# Reading an interface one edit at a time: a minibinder on a sesame UBN2 protein

The target is a UBN2 domain-containing protein from Sesamum, the sesame genus; the sequence shown may be a single domain of it.

Target sequence: MKEIYVVLDKHVRYTATKAFFGTKMIEGSSVQEHGIKMFSLIEKLEDLEIGLDNDTYINVILQFLPPSYDLFVVNCNMNGLEKPLHKLINILVKYEATTKKSAASALIGDASTSKAKDKGVRL

The site is built mostly from target helices, with a few loop residues at its edges. It mixes greasy side chains (Phe21, Val60, Phe64, Val73), polar ones (Thr17, Asn59, Gln63, Asn77) and charged ones (Lys10, Lys18, Asp70).

The binder is a 70-residue minibinder.

Starting design: SPEIIRYRKNYQITRLIKLLHLLSSDEIREFESKLLDIKDSGDADKLPEVSSEVMSKIGTRLGKKVFENN

Modelled complex:
């Protein structure tokens, strides 16, 4: 009976470490959702006494960002990694929103022109 | 854009080297040599494979280390 619990506990530890060091952010996915997942894995590692330092957590998160974050990562490297982990995720979410807002504004301009033309015909 | 790709490669190599302290002495030597060869040759095509190997071995080692210590 104790051996079954030891095996399950070892499986949980192995799964958490493999997930943290294997979870890449998919291009186009939500960085907020990715950050929540990575925080959950970090909390599991801390609870399992596999805790790493803040710089290690940041380095792994930055290593797994997709190419659309290259300018963000370059700026982080030039300015250093002096932020707490939660502030890094907040800045990433702001960066994502700014990037998507600029693209949406360009698309809305084109769509608005086309829509006005169609509206006139339907009456 | 070639400049951004060069910066991306360089920072990825630097981060991987910093993470190598989580591996064994033999593994540190192996992967540091591979990463420096990529940096020197400029052959960025090999970096994704080496990066995946390093991260996978860190995860495996940390999972087994806690397993063996307790």
């Amino acid at each position: 009976m104790k051996e079954i619990y030891v095996v399950l506990d070892k499986h949980v530890r192995y799964t958490a470490t493999k997930a943290f060091f294997g979870t890449k952010m998919i291009e186009g996915s939500s960085v907020q959702e990715h950050g929540i997942k990575m925080f959950s894995l970090i909390e599991k590692l801390e609870d399992l006494e596999i805790g790493l330092d803040n710089d290690t957590y940041i380095n792994v998160i930055l290593q797994f960002l997709p190419p659309s974050y290259d300018l963000f990562v370059v700026n982080c490297n030039m300015n250093g990694l002096e932020k707490p982990l939660h502030k890094l995720i907040n800045i990433l979410v702001k960066y994502e929103a700014t990037t998507k807002k600029s693209a949406a504004s360009a698309l809305i301009g084109d769509a608005s022109t086309s829509k006005a033309k169609d509206k006139g015909v339907r009456l | 854009s070639p400049e951004i790709i060069r910066y991306r490669k360089n920072y990825q190599i630097t981060r991987l080297i910093k993470l190598l302290h989580l591996l064994s002495s033999d593994e540190i030597r192996e992967f540091e040599s591979k990463l420096l060869d990529i940096k020197d040759s400029g052959d960025a095509d090999k970096l994704p494979e080496v990066s995946s190997e390093v991260m996978s071995k860190i995860g495996t080692r940390l999972g087994k280390k806690v397993f063996e210590n307790n």

Two of its helices do most of the work. On helix 1, Arg8 pairs with the target's Asp70, Tyr11 lies against Val73 and Asn77, and Leu19 against Asn59 and Val60. On helix 3, Met55, Ile58 and Leu62 gather around Phe21. The structures and binding effects described here are plausible, but all are computed and none has been measured.

Each mutant is made from the best design so far and compared with it. An edit is carried forward only if the mutant is predicted to bind better.

## 1. Glutamine in place of Leu19

Does glutamine in place of Leu19, on helix 1, reduce binding to the target?

Result: Yes, it is predicted to reduce it by a wide margin, so the starting design stays in place. Leu19 rests on the target's Asn59 and Val60. With glutamine, the model finds no placement it trusts, so there are no new contacts to read. A likely reason is that a polar side chain is a poor partner for greasy Val60.

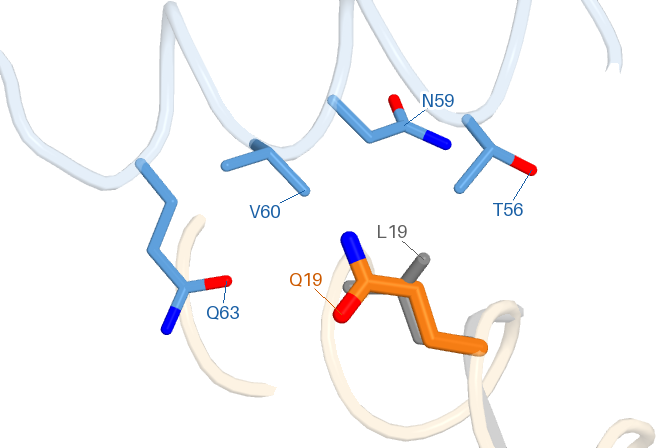
Glutamine in place of binder Leu19, near target Thr56, Asn59, Val60 and Gln63; old side chain gray, new one orange, target residues blue. Dashes in these pictures mark polar contacts in a single prediction; only those that persist from model to model count as bonds in the text.

## 2. Isoleucine in place of Gly63

Would isoleucine in place of Gly63, on helix 3, likely compromise the hold of the binder on the target?

Result: Yes, the predicted hold is badly compromised, and the edit is not kept. Gly63 has no side chain and only grazes the target's Tyr14 and Thr17. The mutant has no reliable modelled pose. Isoleucine is probably too bulky for a spot where the helix runs so near the target.

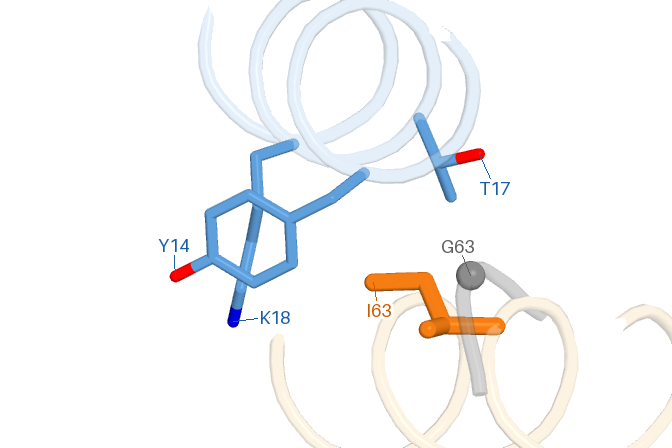
Isoleucine in place of binder Gly63, with target Tyr14, Thr17 and Lys18.

## 3. Aspartate in place of Phe67

Tell me if aspartate in place of Phe67, in the loop after helix 3, compromises binding.

Result: No, predicted binding is intact, at about the same level; with no gain, the edit is not carried forward. Phe67 lies against the target's Lys10. Aspartate stays in touch with that lysine and adds a salt bridge to it. The new charge pairing may roughly repay the lost aromatic bulk.

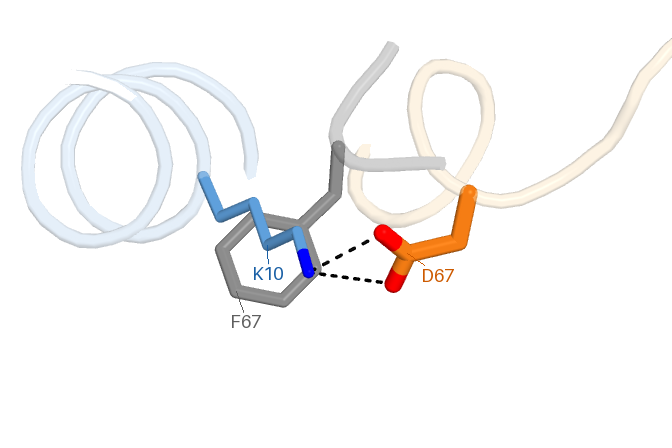
Aspartate in place of binder Phe67, beside target Lys10.

## 4. Tyrosine in place of Ile58

What would you expect if tyrosine in place of Ile58, on helix 3, were applied to the binder and then tested against the target?

Result: Expect much weaker binding, according to the prediction; the best design so far is unchanged. Ile58 nestles against the target's Phe21. Once tyrosine is there, the model cannot place the binder with confidence. The larger ring probably does not fit the space that isoleucine fills.

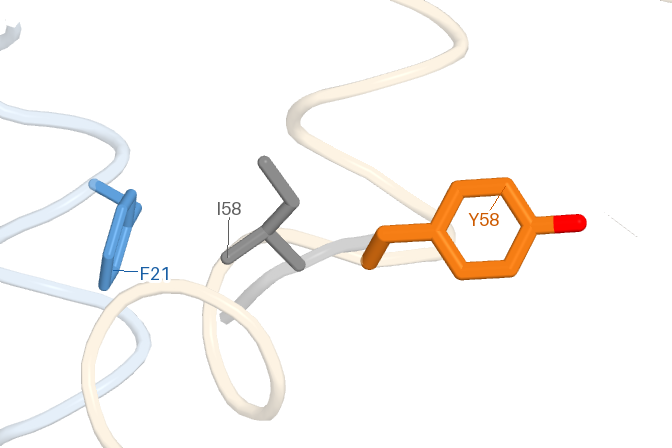
Tyrosine in place of binder Ile58, facing target Phe21.

## 5. Phenylalanine in place of Ile58

I'm tempted to drop phenylalanine in place of Ile58 from the panel. Would that mean missing a better binder?

Result: No, drop it; predicted binding declines sharply. The partner is again the target's Phe21, and again no dependable pose emerges. Phenylalanine lacks tyrosine's hydroxyl, so that group alone is unlikely to explain the previous mutant's failure. Ring size remains the simplest reading of both.

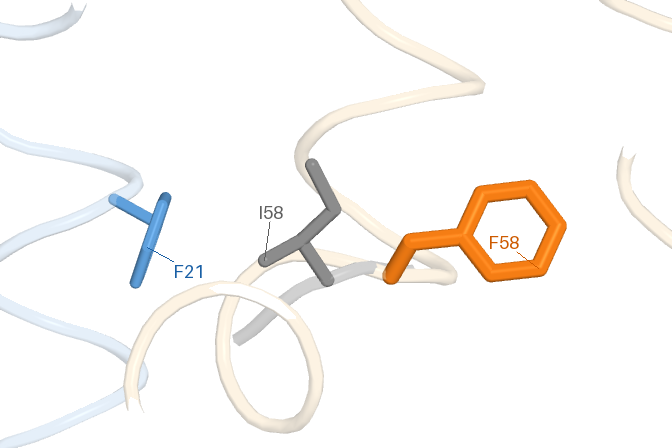
Phenylalanine in place of binder Ile58, facing target Phe21.

## 6. Arginine in place of Tyr11

Is arginine in place of Tyr11, on helix 1, an upgrade over the best design so far for binding?

Result: No, it's a marked downgrade by prediction, and Tyr11 stays. The tyrosine lies on the target's Val73 and Asn77. The arginine mutant gives no pose worth trusting. Probably a charged side chain cannot replace the aromatic surface that covers Val73.

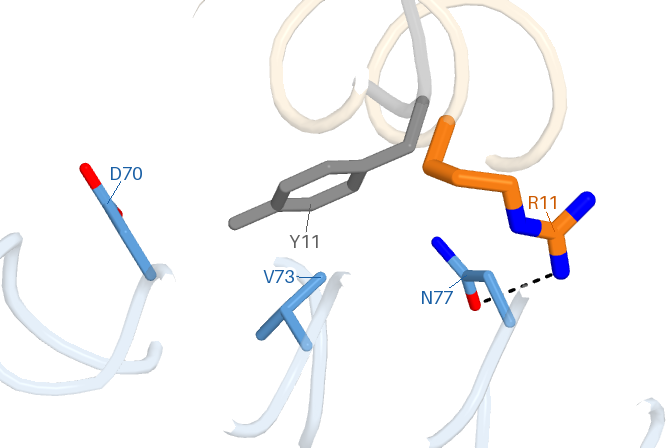
Arginine in place of binder Tyr11, near target Asp70, Val73 and Asn77.

## 7. Phenylalanine in place of Met55

Does phenylalanine in place of Met55, on helix 3, reduce binding to the target?

Result: Yes, it is predicted to reduce it, plainly but without the collapse seen in some other mutants. The edit is not kept. Met55 touches the target's Phe21, Val60 and Phe64. Phenylalanine keeps both aromatic partners but exchanges Val60 for the polar Gln63. Losing that greasy contact may be part of the cost.

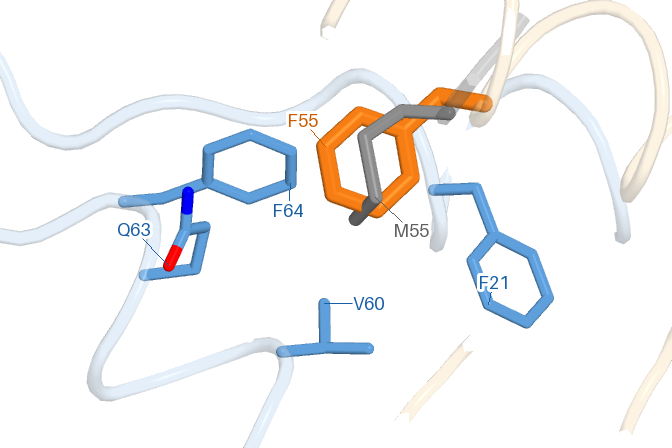
Phenylalanine in place of binder Met55, with target Phe21, Val60, Gln63 and Phe64.

## 8. Arginine in place of His21

Would arginine in place of His21, on helix 1, likely compromise the hold of the binder on the target?

Result: Unlikely; the hold is predicted to tighten, and this mutant becomes the best design so far. His21 makes only slight contact with the target's Thr56. Arginine hydrogen-bonds to Thr56 and forms a salt bridge with Asp53. A long, positively charged side chain probably suits this spot because it can meet that acidic residue.

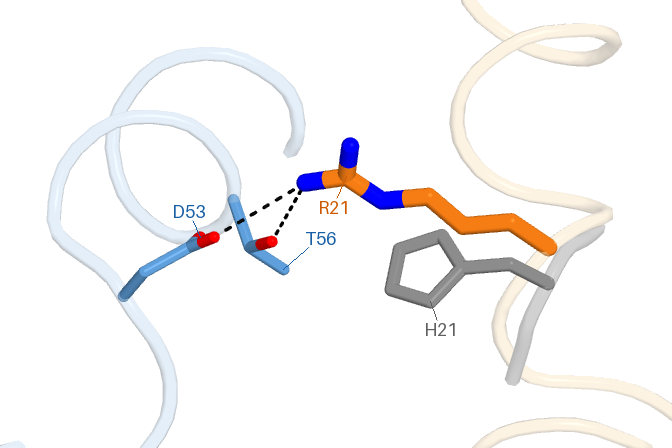
Arginine in place of binder His21, with target Asp53 and Thr56.

## 9. Valine in place of Ser51

Tell me if valine in place of Ser51, on helix 3, compromises binding in the design that now carries Arg21.

Result: Yes, predicted binding is compromised, so Ser51 remains. Serine only brushes the target's Gln63; valine does little more, brushing Gln63 and Phe64. Elsewhere, Gln12 gains a backbone hydrogen bond to Gln63 and Leu19 reaches Thr56, while Tyr11 loses Val74. These mixed changes do not explain the decline.

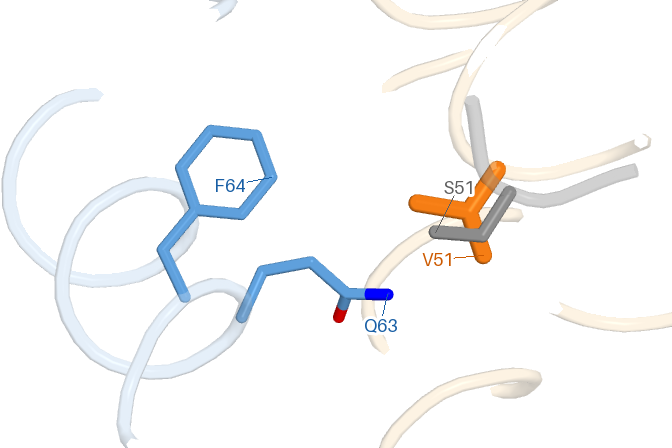
Valine in place of binder Ser51, with target Gln63 and Phe64.

## 10. Glutamine in place of Leu19, with Arg21 present

What would you expect if glutamine in place of Leu19 were applied to the binder again, now beside Arg21, and then tested against the target?

Result: Expect far weaker binding, as the prediction has it; the edit is again left out. Leu19 still covers the target's Asn59 and Val60, and the glutamine mutant still has no credible pose. The improvement at position 21 does not rescue it, which fits the idea that this spot needs a greasy side chain.

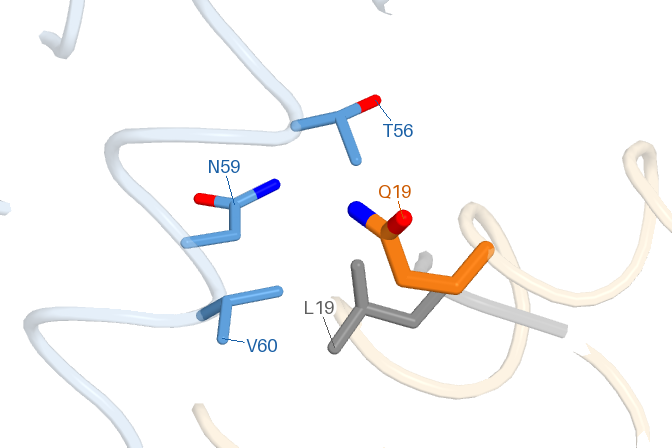
Glutamine in place of binder Leu19, with target Thr56, Asn59 and Val60.

## 11. Lysine in place of Thr60

I'm tempted to drop lysine in place of Thr60, on helix 3, from the panel. Would that mean missing a better binder?

Result: No, drop it; predicted binding falls steeply. Thr60 sits against the target's Tyr14 and hydrogen-bonds to its Lys18. The mutant yields no firm pose. Lysine brings a second positive charge close to the target's own lysine, so repulsion is a reasonable suspect, as is its greater length.

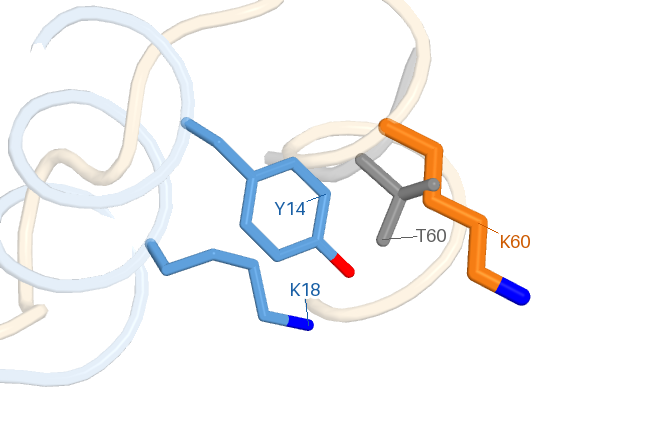
Lysine in place of binder Thr60, with target Tyr14 and Lys18.

## 12. Phenylalanine in place of Ile58, with Arg21 present

Is phenylalanine in place of Ile58, retried beside Arg21, an upgrade over the best design so far for binding?

Result: No, it's a severe downgrade in the model, and Ile58 stays. The isoleucine still meets the target's Phe21, and the larger side chain still leaves the binder without a convincing placement. The extra anchor at Arg21 evidently does not make room for a ring here.

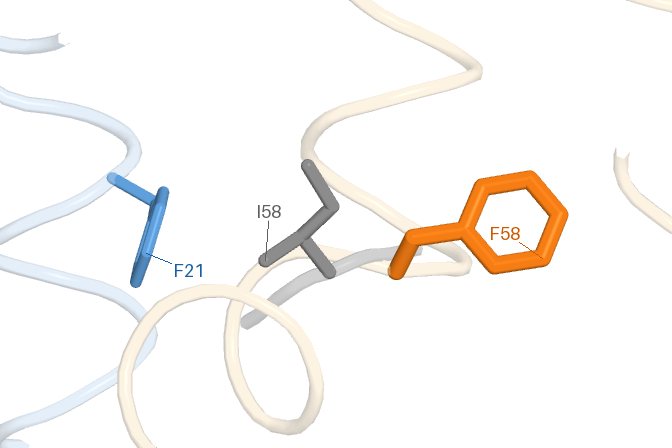
Phenylalanine in place of binder Ile58, facing target Phe21.

## 13. Alanine in place of Gly63

Does alanine in place of Gly63, on helix 3, reduce binding to the target?

Result: No, it is predicted to increase it, and alanine joins Arg21 in the best design so far. Gly63 only skims the target's Arg13, Tyr14 and Thr17, whereas alanine sits firmly on Tyr14, Thr17 and Lys18. Val66 also gains Leu48, though Met55 loses Phe21 and Gly59 loses its backbone hydrogen bond to Thr17. A single methyl group probably fills the gap that isoleucine would overfill.

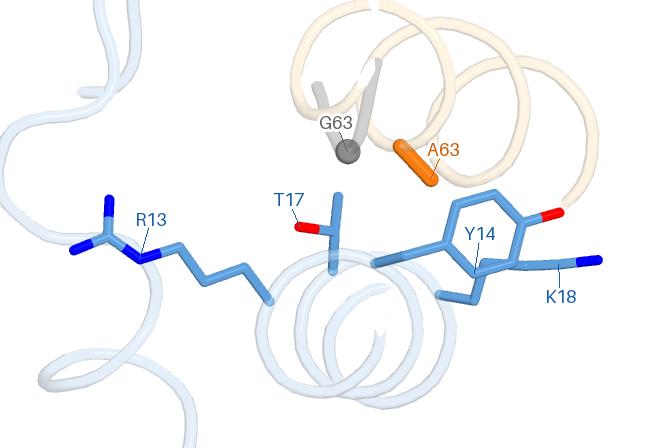
Alanine in place of binder Gly63, with target Arg13, Tyr14, Thr17 and Lys18.

## 14. Phenylalanine in place of Leu16

Would phenylalanine in place of Leu16, on helix 1, likely compromise the hold of the binder on the target?

Result: Yes, the predicted hold is severely compromised, and the edit is discarded. Leu16 lies against the target's Gln63. The phenylalanine mutant has no pose to rely on. Both side chains are greasy, so the ring's extra size is the likelier problem.

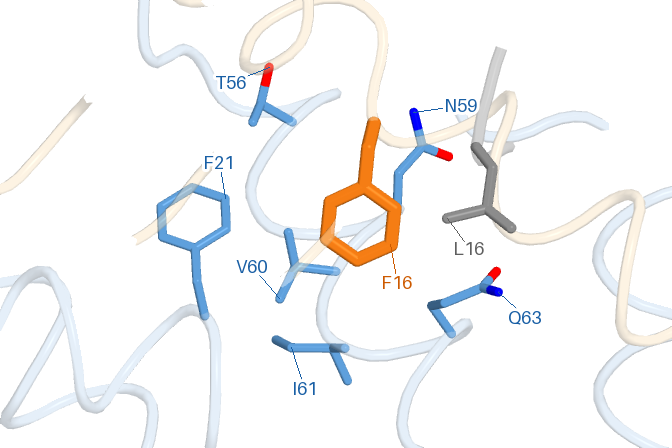
Phenylalanine in place of binder Leu16, near target Phe21, Thr56, Asn59, Val60, Ile61 and Gln63.

## 15. Aspartate in place of Arg15

Tell me if aspartate in place of Arg15, on helix 1, compromises binding.

Result: It doesn't; it is predicted to strengthen it, and the edit is carried forward. Arg15 touches the target's Asn59 and Leu62 and hydrogen-bonds to Gln63 and Asn77. Aspartate keeps only Asn59, adding a hydrogen bond from its own backbone. Meanwhile Arg8 gains hydrogen bonds to the backbone of Leu62 and Leu65, and Ile4 gains Asp70. Some contacts of Arg8, Gln12 and Leu22 disappear. The shorter side chain may allow this rearrangement, but the contacts alone don't prove it.

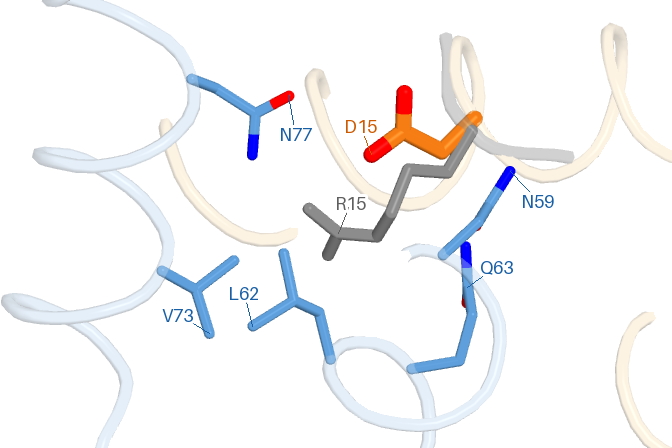
Aspartate in place of binder Arg15, with target Asn59, Leu62, Gln63, Val73 and Asn77.

## 16. Glutamate in place of Lys18

What would you expect if glutamate in place of the binder's Lys18, on helix 1, were applied and then tested against the target?

Result: Expect much weaker binding, by prediction; the binder's Lys18 stays. This lysine barely meets the target's Asn59, and the mutant has no secure pose. The edit reverses a charge, but so slight a contact does not explain so large a loss.

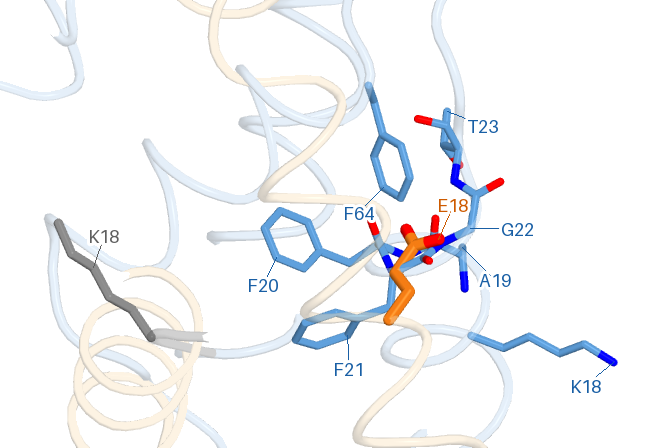
Glutamate in place of binder Lys18, near target Lys18, Ala19, Phe20, Phe21, Gly22, Thr23 and Phe64.

## The best design overall

The best design carries three edits: Arg21, Ala63 and Asp15. It is predicted to bind far better than the starting design, with a confidently modelled interface.

Final design: SPEIIRYRKNYQITDLIKLLRLLSSDEIREFESKLLDIKDSGDADKLPEVSSEVMSKIGTRLAKKVFENN

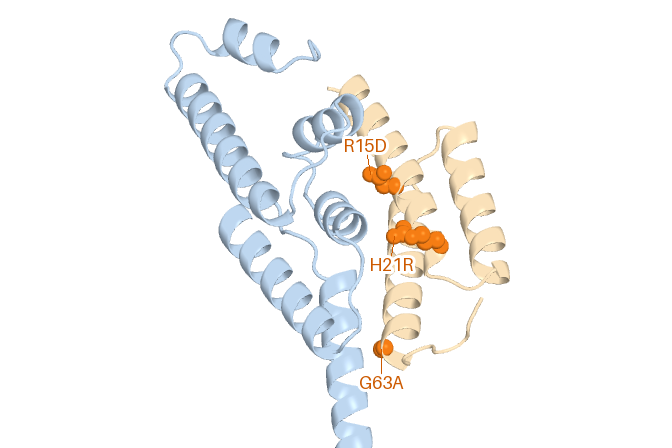
The whole final complex, target pale blue and binder pale orange, with the side chains that differ from the start as orange spheres.

## What this target wants from a binder

The predictions favor a greasy core of modest size. Around the target's Phe21, that means Met55, Ile58 and Leu62; aromatic rings fail at 58 and cost binding at 55, while 62 is untested. On helix 1, Leu19 should stay greasy to cover Val60, Leu16 should not grow into phenylalanine, and Tyr11 should not become arginine.

Charge is best matched to the neighbor. Arg21 suits Asp53, and Arg8, though never varied, pairs with Asp70. Near the target's Lys18, Thr60 is a safer choice than lysine. At the loop edge, position 67 accepts either phenylalanine or aspartate.

Position 63 wants something small: alanine beats glycine, and isoleucine is too much. At 15, short aspartate is favored over arginine, though the reason is uncertain. Ser51 and the binder's Lys18 are best left alone, even though their contacts don't show why.